An aspartate stood out at this site on lipopolysaccharide heptosyltransferase 1 from Gammaproteobacteria, placing a negative charge beside a nonpolar patch of alanines and isoleucines. A 73-residue minibinder was mutated against this surface. All structures and outcomes here were computed from predicted models of the interface, and none was measured.

Target sequence: MRVLIVKTSSMGDVLHTLPALTDAQQAIPGIKFDWVVEEGFAQIPSWHAAVERVIPVAIRRWRKAWFSAPIKAERKAFREALQAENYDAVIDAQGLVKSATLVTRLAHGVKHGMDWQTAREPLASLFYNRKHHIAKQQHAVERTHPANCLPKVWAIANHKPRAIMLSHSIS

Starting binder: DRSEVDRLYRALLDLKREYERLAEESGLPSSAFSILYEVIIDFLRENPEQFRRRFRVLESNYRRAIERLRRAQ

This is the structural model for those sequences.
Amino acid sequence: MRVLIVKTSSMGDVLHTLPALTDAQQAIPGIKFDWVVEEGFAQIPSWHAAVERVIPVAIRRWRKAWFSAPIKAERKAFREALQAENYDAVIDAQGLVKSATLVTRLAHGVKHGMDWQTAREPLASLFYNRKHHIAKQQHAVERTHPANCLPKVWAIANHKPRAIMLSHSIS
Amino acid sequence: DRSEVDRLYRALLDLKREYERLAEESGLPSSAFSILYEVIIDFLRENPEQFRRRFRVLESNYRRAIERLRRAQ
């Protein structure tokens, strides 16, 4: 079983992912990982014996000169490295449209990520084949809280069709 | 047998929820572990005999992950 991990930042998040790989090795002996990570953290995944390849990204640096010849060559080399393997699972642990579009979409394999309600950016969930709910406290949503601007009109202005919620019957 | 697999799966989901709750309270990321372990569990559940044999490892891994979070407080 070969799995791609898409967890690029922060340094703490990358560090806290290492025990998950150790636990996976115990559950499935011989499991192997490739890991997409920001270039500044690339040493961290390399510490783990189950990681076969570390595939660096430099999204912030690439944005500064996205169309320059050196950066276009780096982005091409990244895409080729990413697409050199076919993965049993591609796990996007970021929940961001940026990682979904620039990395996860391009990889070969079944794409796993957070569902609409869990992802930090819900639109990222549109790029996953398998969508996972992760339990959170309800108050974690308050800082993106438009309700103070729309107290009584939220039912009208916040018109999410009920038919979208029927997507749970697909899984 | 299928009822046993479902019971064991629900026990793992309870541990998953406890792990996620503690990670959220500690401000630690939980998505990589939670998604990866659901992928592994789903893979193993395709063969009920295999899943029953691996259940104790899966349970132990969740309990250790929970304990690591409790010690990190």
């Amino acid at each position: 079983m070969r799995v791609l991990i898409v967890k690029t930042s922060s340094m703490g998040d990358v560090l806290h992912t290492l025990p998950a790989l150790t636990d996976a090795q115990q559950a499935i002996p011989g499991i192997k990982f490739d890991w997409v990570v920001e270039e500044g953290f690339a040493q961290i995944p390399s510490w783990h014996a189950a990681v076969e390849r570390v595939i660096p990204v430099a999204i912030r640096r690439w944005r500064k000169a996205w169309f320059s010849a050196p950066i276009k060559a780096e982005r091409k080399a990244f895409r080729e490295a990413l697409q050199a393997e076919n993965y049993d699972a591609v796990i996007d642990a970021q929940g961001l449209v940026k990682s979904a579009t620039l990395v996860t979409r391009l990889a070969h394999g079944v794409k796993h990520g957070m569902d609409w309600q869990t992802a930090r950016e819900p639109l990222a969930s549109l790029f996953y084949n398998r969508k996972h709910h992760i339990a959170k406290q309800q108050h974690a949503v308050e800082r993106t809280h438009p309700a103070n601007c729309l107290p009584k009109v939220w039912a009208i202005a916040n018109h999410k069709p009920r038919a979208i919620m029927l997507s749970h019957s697909i899984s | 047998d299928r009822s046993e697999v479902d019971r064991l799966y629900r026990a793992l989901l309870d541990l998953k929820r406890e792990y996620e709750r503690l990670a959220e309270e500690s401000g630690l990321p939980s998505s990589a572990f939670s998604i990866l372990y659901e992928v592994i569990i789903d893979f193993l559940r395709e063969n009920p005999e295999q899943f029953r044999r691996r259940f104790r490892v899966l349970e132990s891994n969740y309990r250790r992950a929970i304990e690591r979070l409790r010690r990190a407080q």

The binder's second helix lay across the nonpolar patch, its third faced target Asp23, and its first reached the target loop around Ala135. Each mutant was made from, and compared with, the working design, meaning the best binder up to that point.

## Mutant V39I

Binder Val39, in helix 2, rested against target His112. Lengthening it with V39I underperformed in silico. The isoleucine also reached target Ala89 and Ile91, but binder Lys16 lost its hydrogen bond to the backbone of target His133. The extra bulk may have disturbed the fit nearby.

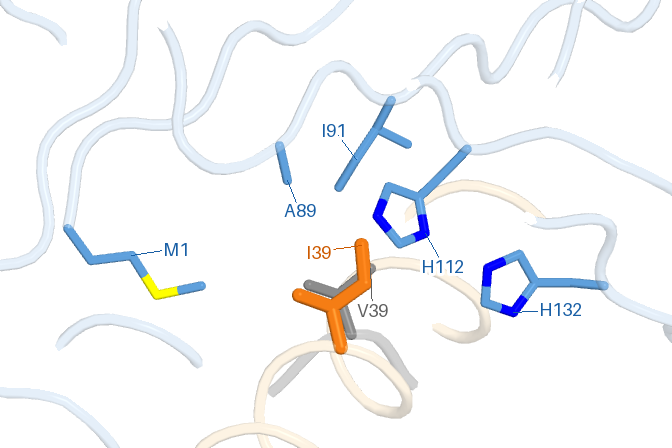
V39I beside target Ala89, Ile91 and His112, with the old side chain gray, the new one orange and target residues blue. In every panel, a dashed line is a polar contact in that particular model; the text goes by what most predictions agree on, which may be fewer bonds.

## Mutant L36Y

L36Y replaced a helix 2 leucine nestled among target Ala20, Ala24, Phe33 and Ile91. The mutant ranked worse. The binder adopted a different pose, with the tyrosine against target Val97, Lys98 and Leu102, suggesting that the original nonpolar pocket could not house a large ring with a hydroxyl.

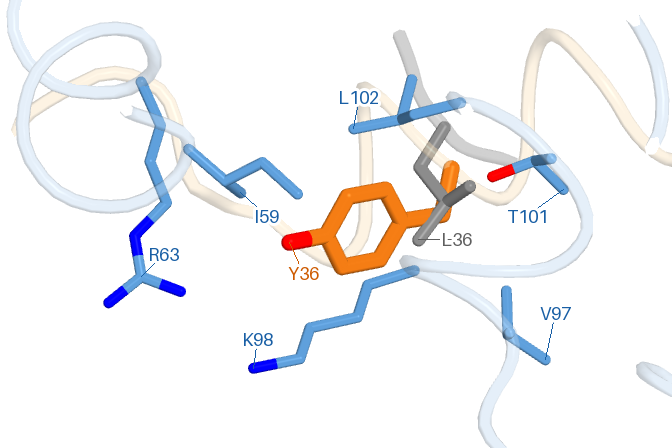
L36Y near target Val97, Lys98 and Leu102, with the old binder overlaid on the new pose.

## Mutant E24V/F33Y/R54L

E24V, F33Y and R54L altered one residue in each helix, where the originals touched target Gln137, Ala20 and Asp23, and Pro29, respectively. The result was a large predicted loss. The binder could not be placed reliably, and this mutant alone could not show which mutation was responsible.

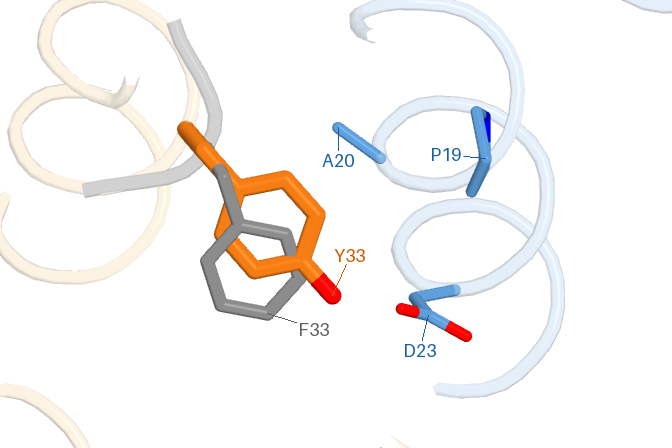
F33Y near target Pro19, Ala20 and Asp23, overlaid on the earlier pose.

## Mutant N61F

In helix 3, binder Asn61 hydrogen-bonded to the backbone of target Asp23. N61F was computed to be unfavorable. The ring touched target Asp23 and Ala27 but could not form that bond, and the binder shifted, losing helix 1's hydrogen bonds to target His133 and Ala135. These losses probably outweighed the contacts gained elsewhere.

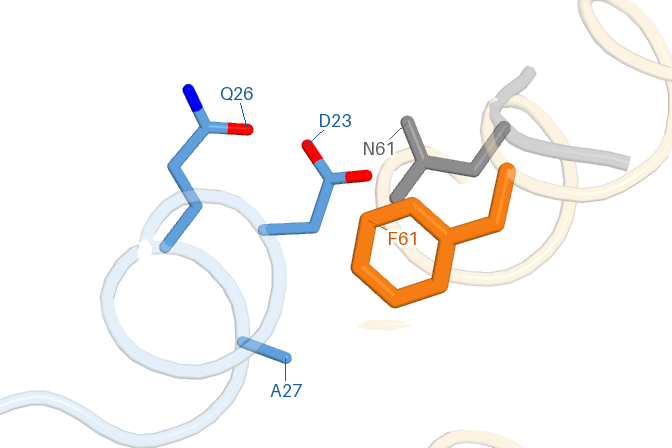
N61F near target Asp23, Gln26 and Ala27, with the old binder overlaid on the new pose.

## Mutant E24N/L44Y/R68Q

Binder Glu24 touched target Gln137, binder Leu44 grazed target Ala27 and Ile28, and binder Arg68 formed a salt bridge with target Asp23. Combining E24N, L44Y and R68Q ranked far worse. The asparagine and tyrosine hydrogen-bonded to the target backbone at Ala135 and Ala27, but the glutamine found no lasting partner. Losing the salt bridge was a plausible cause, though not an isolated one.

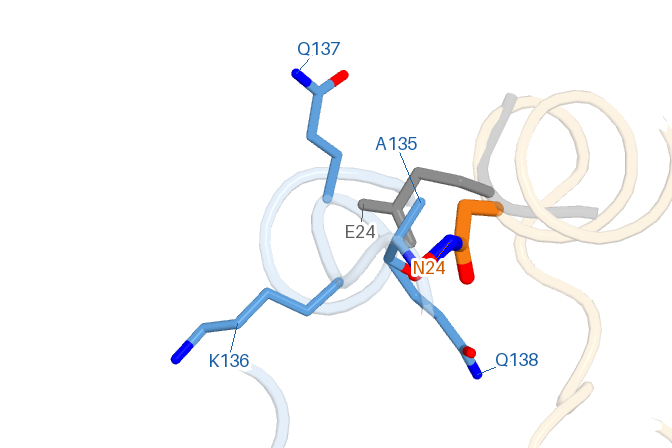
E24N near target Ala135 and Gln137, with the old binder overlaid on the new pose.

## Mutant E25H/N61R/R68V

E25H changed a helix 1 residue that skimmed target Gln137, while N61R and R68V replaced helix 3 partners of target Asp23. This combination underperformed badly in silico. No dependable pose emerged, perhaps because the polar contacts around the aspartate were disrupted.

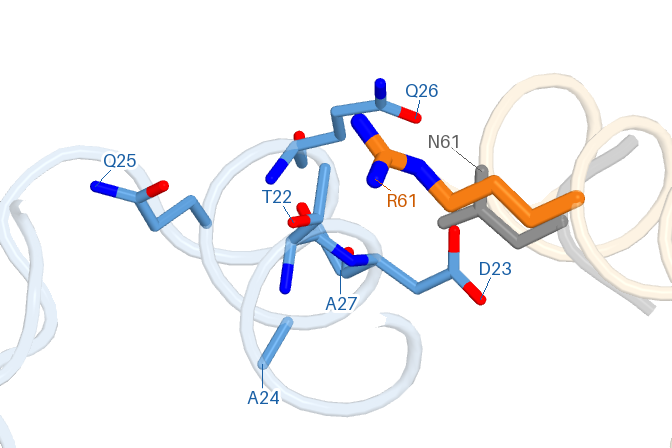
N61R near target Asp23, Gln26 and Ala27, overlaid on the earlier pose.

## Mutant F43L

Binder Phe43, in helix 2, leaned on target Ile28. F43L brought a large predicted loss. The leucine met target Met1 instead, and as the binder shifted, its Glu20 and Pro29 lost contacts too. The ring's reach and broad face seemed to help seat the helix.

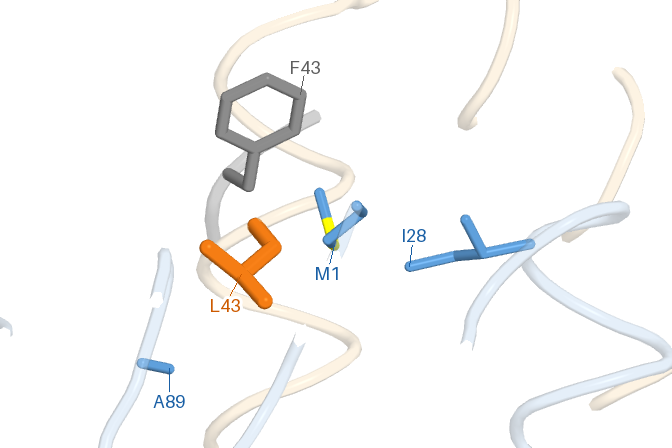
F43L beside target Met1, Ile28 and Ala89.

## Mutant I35V/I40L

Within helix 2, binder Ile35 lay against target Ile91, Gly113, His132 and Ile134, and binder Ile40 against target Ala24 and Ile28. Together, I35V and I40L ranked far worse. The binder's placement became uncertain, suggesting that side-chain shape mattered as well as hydrophobicity at one or both positions.

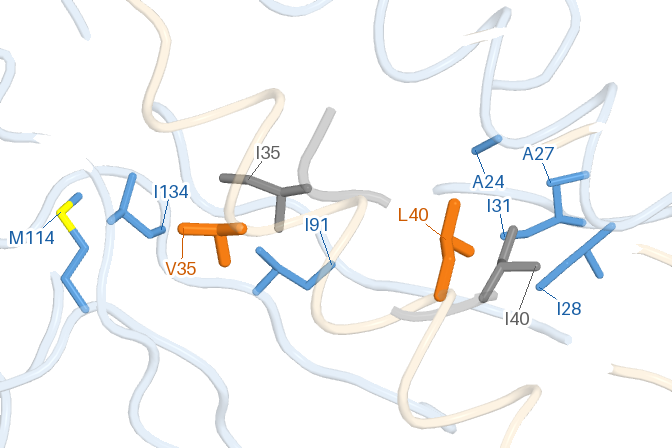
I35V and I40L among target Ala24, Ile28, Ile91 and Ile134.

## Mutant F43A/V57N/E59V

F43A removed the ring touching target Ile28, V57N replaced a helix 3 valine against target Gln26, and E59V changed a residue with no regular partner. The set was computed to be strongly unfavorable. It gave no reliable complex. Given F43L, the missing ring was a likely contributor.

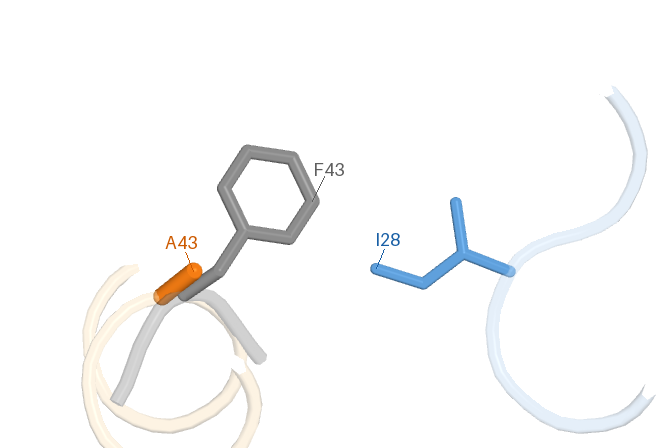
F43A near target Ile28, overlaid on the earlier pose.

## Mutant F33Y

On its own, F33Y added a hydroxyl to the helix 2 ring lying against target Ala20 and Asp23. It outperformed the starting binder in silico and became the working design. The tyrosine kept those contacts and hydrogen-bonded to the aspartate, which probably suited this border between nonpolar and charged surface. The binder shifted, and its Glu38 lost a hydrogen bond to target His132.

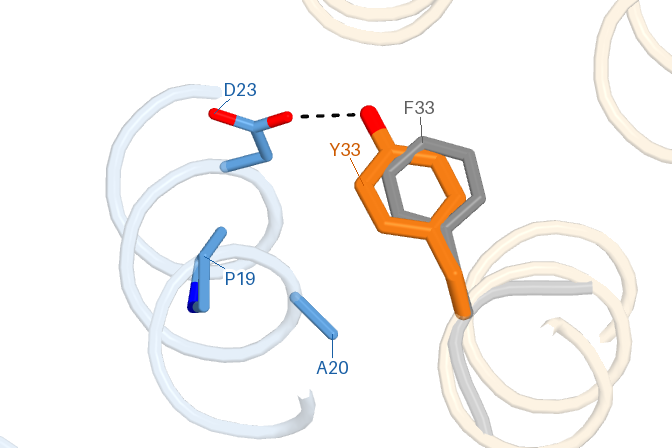
F33Y near target Ala20 and Asp23, with the old binder overlaid on the new pose.

## Mutant R17W/E46Y

R17W and E46Y put aromatic rings at positions in helices 1 and 2 that had no stable target contact. The pair ranked worse. The pose moved, with the tryptophan only brushing target Ala135 and the tyrosine unengaged, so the contacts offered no clear explanation.

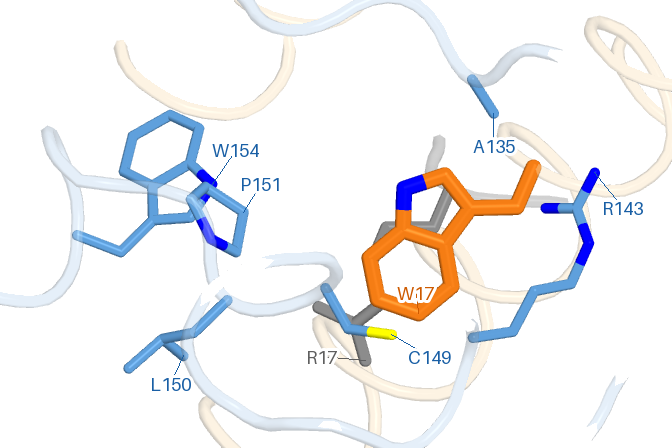
R17W with target Ala135, Arg143 and Trp154.

## Mutant D14E/Q50R

Neither binder Asp14 in helix 1 nor Gln50 in helix 3 consistently touched the target. D14E with Q50R ranked about level and was not kept. Both new residues stayed off the interface. Elsewhere, binder Glu38 regained its hydrogen bond and Ile40 reached target Ile31, while binder Lys16 lost its bond, changes that may have cancelled out.

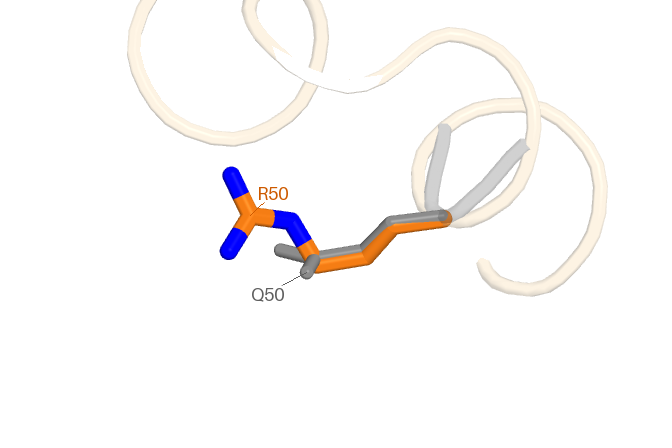
Q50R with the old binder overlaid on the new pose and no target residue close enough to draw.

## Mutant Y33F/R54D

Y33F removed the hydroxyl bonded to target Asp23, and R54D replaced a helix 3 arginine that now hydrogen-bonded to the backbone of target Gln26 and Ala27. A large predicted loss followed, with no trustworthy pose. Since only R54D separated this mutant from the starting binder, it was the likelier cause: a short, acidic side chain could not donate the arginine's hydrogen bonds.

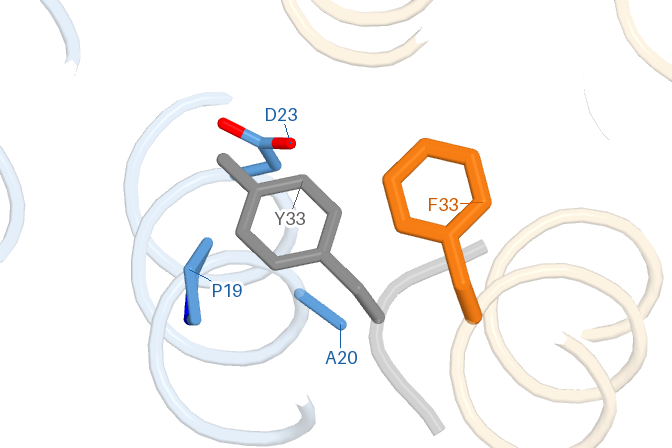
Y33F beside target Pro19, Ala20 and Asp23.

## Mutant Y37F

Binder Tyr37, in helix 2, sat against target Asp23. Y37F left the ranking essentially unchanged, and the working design stood. In a shifted pose, the phenylalanine touched target Asp23 and Ala24, suggesting that this hydroxyl was dispensable.

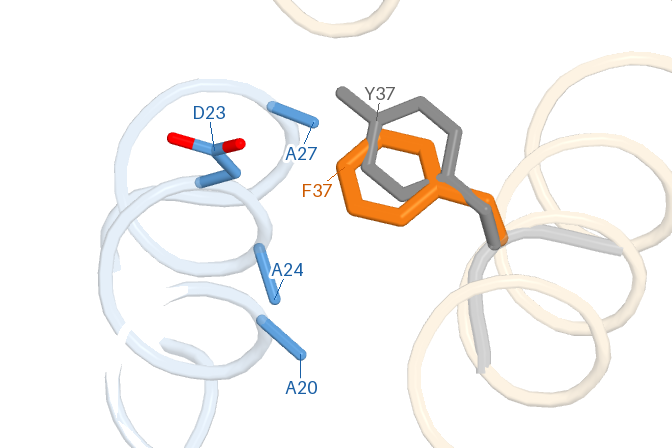
Y37F near target Asp23 and Ala24, with the old binder overlaid on the new pose.

## Mutant S26R/Y37F

Y37F, at the ring beside target Asp23, was next paired with S26R, at a helix 1 serine lacking a lasting target contact. The mutant ranked better, and both mutations were carried forward. The pose shifted and the phenylalanine again added target Ala24, while the arginine found no steady partner. Comparison with Y37F alone pointed to S26R or the combination, for reasons the contacts did not reveal.

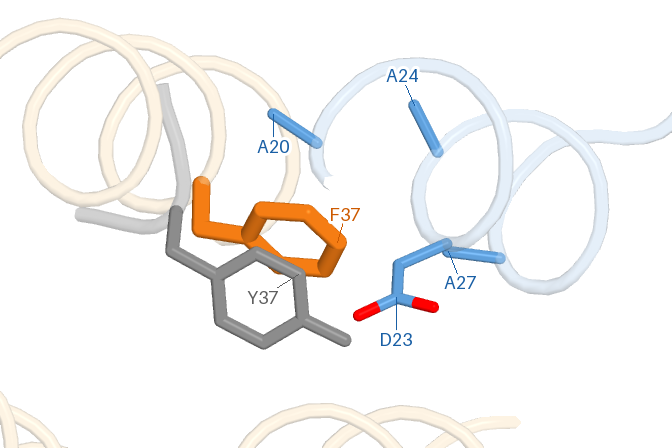
Y37F among target Ala20, Asp23, Ala24 and Ala27.

## Mutant E18L/S34Y

Binder Glu18 lay off the interface in helix 1, and binder Ser34 in helix 2 just reached target Ile134. E18L with S34Y was computed to be highly unfavorable. The tyrosine pressed against target His132 and Ile134 and bonded to the backbone of target His133, but binder Glu20 lost touch with target Ile134. The ring may have crowded helix 1, although E18L could also have contributed.

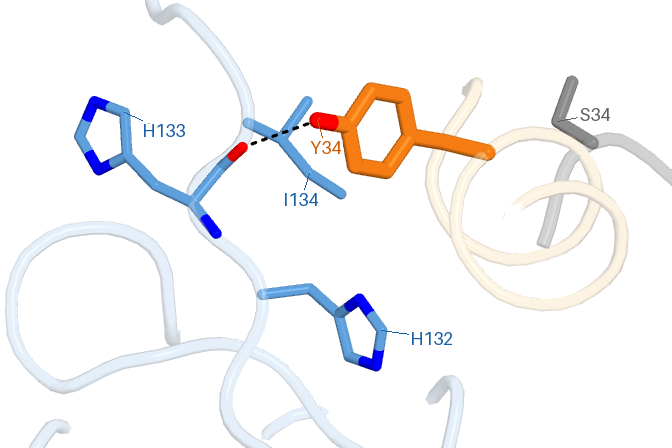
S34Y beside target His132, His133 and Ile134.

## Mutant E20T/E24L

In helix 1, binder Glu20 touched target Ile134 and hydrogen-bonded to the backbone of Ala135, while binder Glu24 now met target Lys136. E20T with E24L underperformed in silico. The threonine kept only the isoleucine contact, and the leucine stayed against the lysine. Losing the hydrogen bond, or the negative charge beside that lysine, could account for the result.

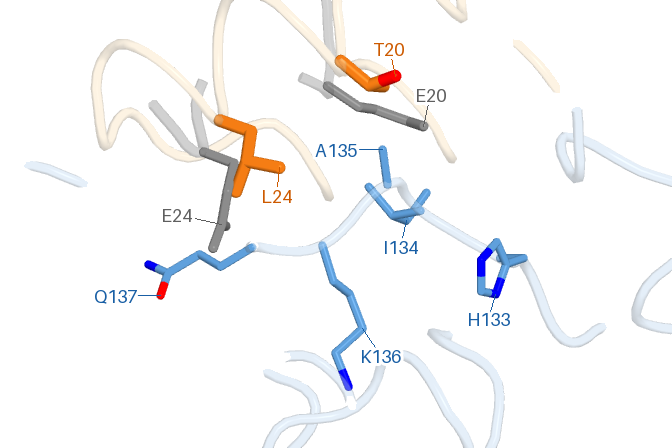
E20T and E24L along target Ile134, Ala135 and Lys136.

## Mutant L22V/L28V/Q50R

L28V shortened a binder loop residue that lightly touched target His16, while L22V and Q50R changed helix positions without regular target contacts. The combination gave a predicted gain and was kept. In a shifted pose, binder Val28 settled against the histidine, and the other two remained unengaged. A snugger loop may have helped, but no mutation was tested alone.

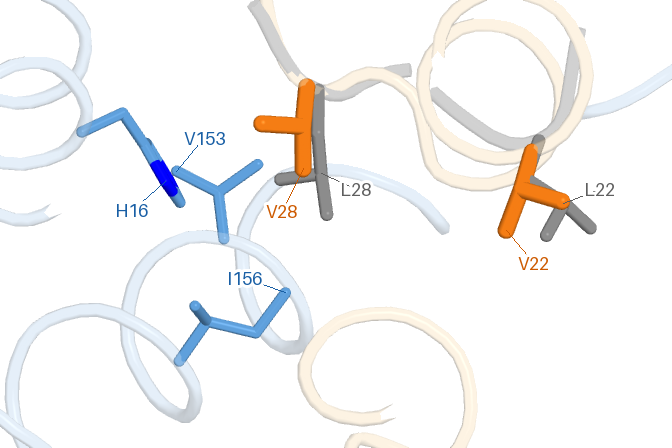
L28V and L22V with target His16, Val153 and Ile156, with the old binder overlaid on the new pose.

## The resulting design

The best design carried L22V, S26R, L28V, F33Y, Y37F and Q50R. It ranked far better than the starting binder, and its interface was predicted with confidence.

Final binder: DRSEVDRLYRALLDLKREYERVAEERGVPSSAYSILFEVIIDFLRENPERFRRRFRVLESNYRRAIERLRRAQ

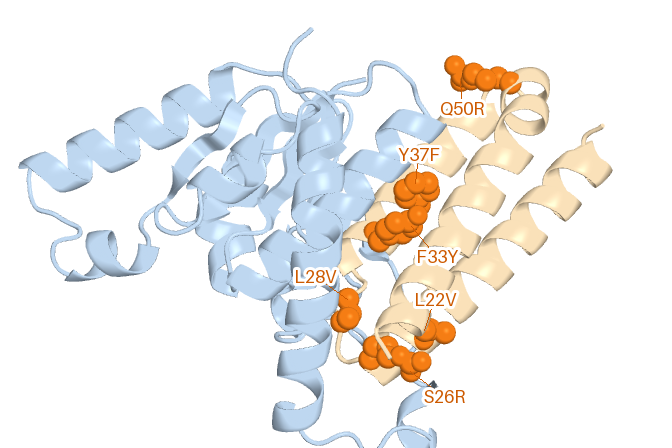
The final complex, with the target pale blue, the binder pale orange and side chains that differ from the start as orange spheres.

The predictions favored a closely fitted nonpolar face on binder helix 2, with Ile35, Leu36, Val39, Ile40 and an aromatic Phe43 covering the target surface around Ala24, Ile28, Ile91 and His112. Around target Asp23, they favored hydrogen-bond donors and positive charge, supplied by binder Tyr33, Asn61 and Arg68, while a ring at position 37 needed no hydroxyl. The better-ranked designs also kept binder Arg54, along with Glu20 to reach the backbone of target Ala135, and the best placed a compact Val28 against target His16.

The predictions argued against reshaping the nonpolar face, even conservatively, and against replacing the aspartate's polar partners or making binder position 54 acidic. Added bulk also called for caution, since larger side chains often made new contacts while existing ones were lost elsewhere.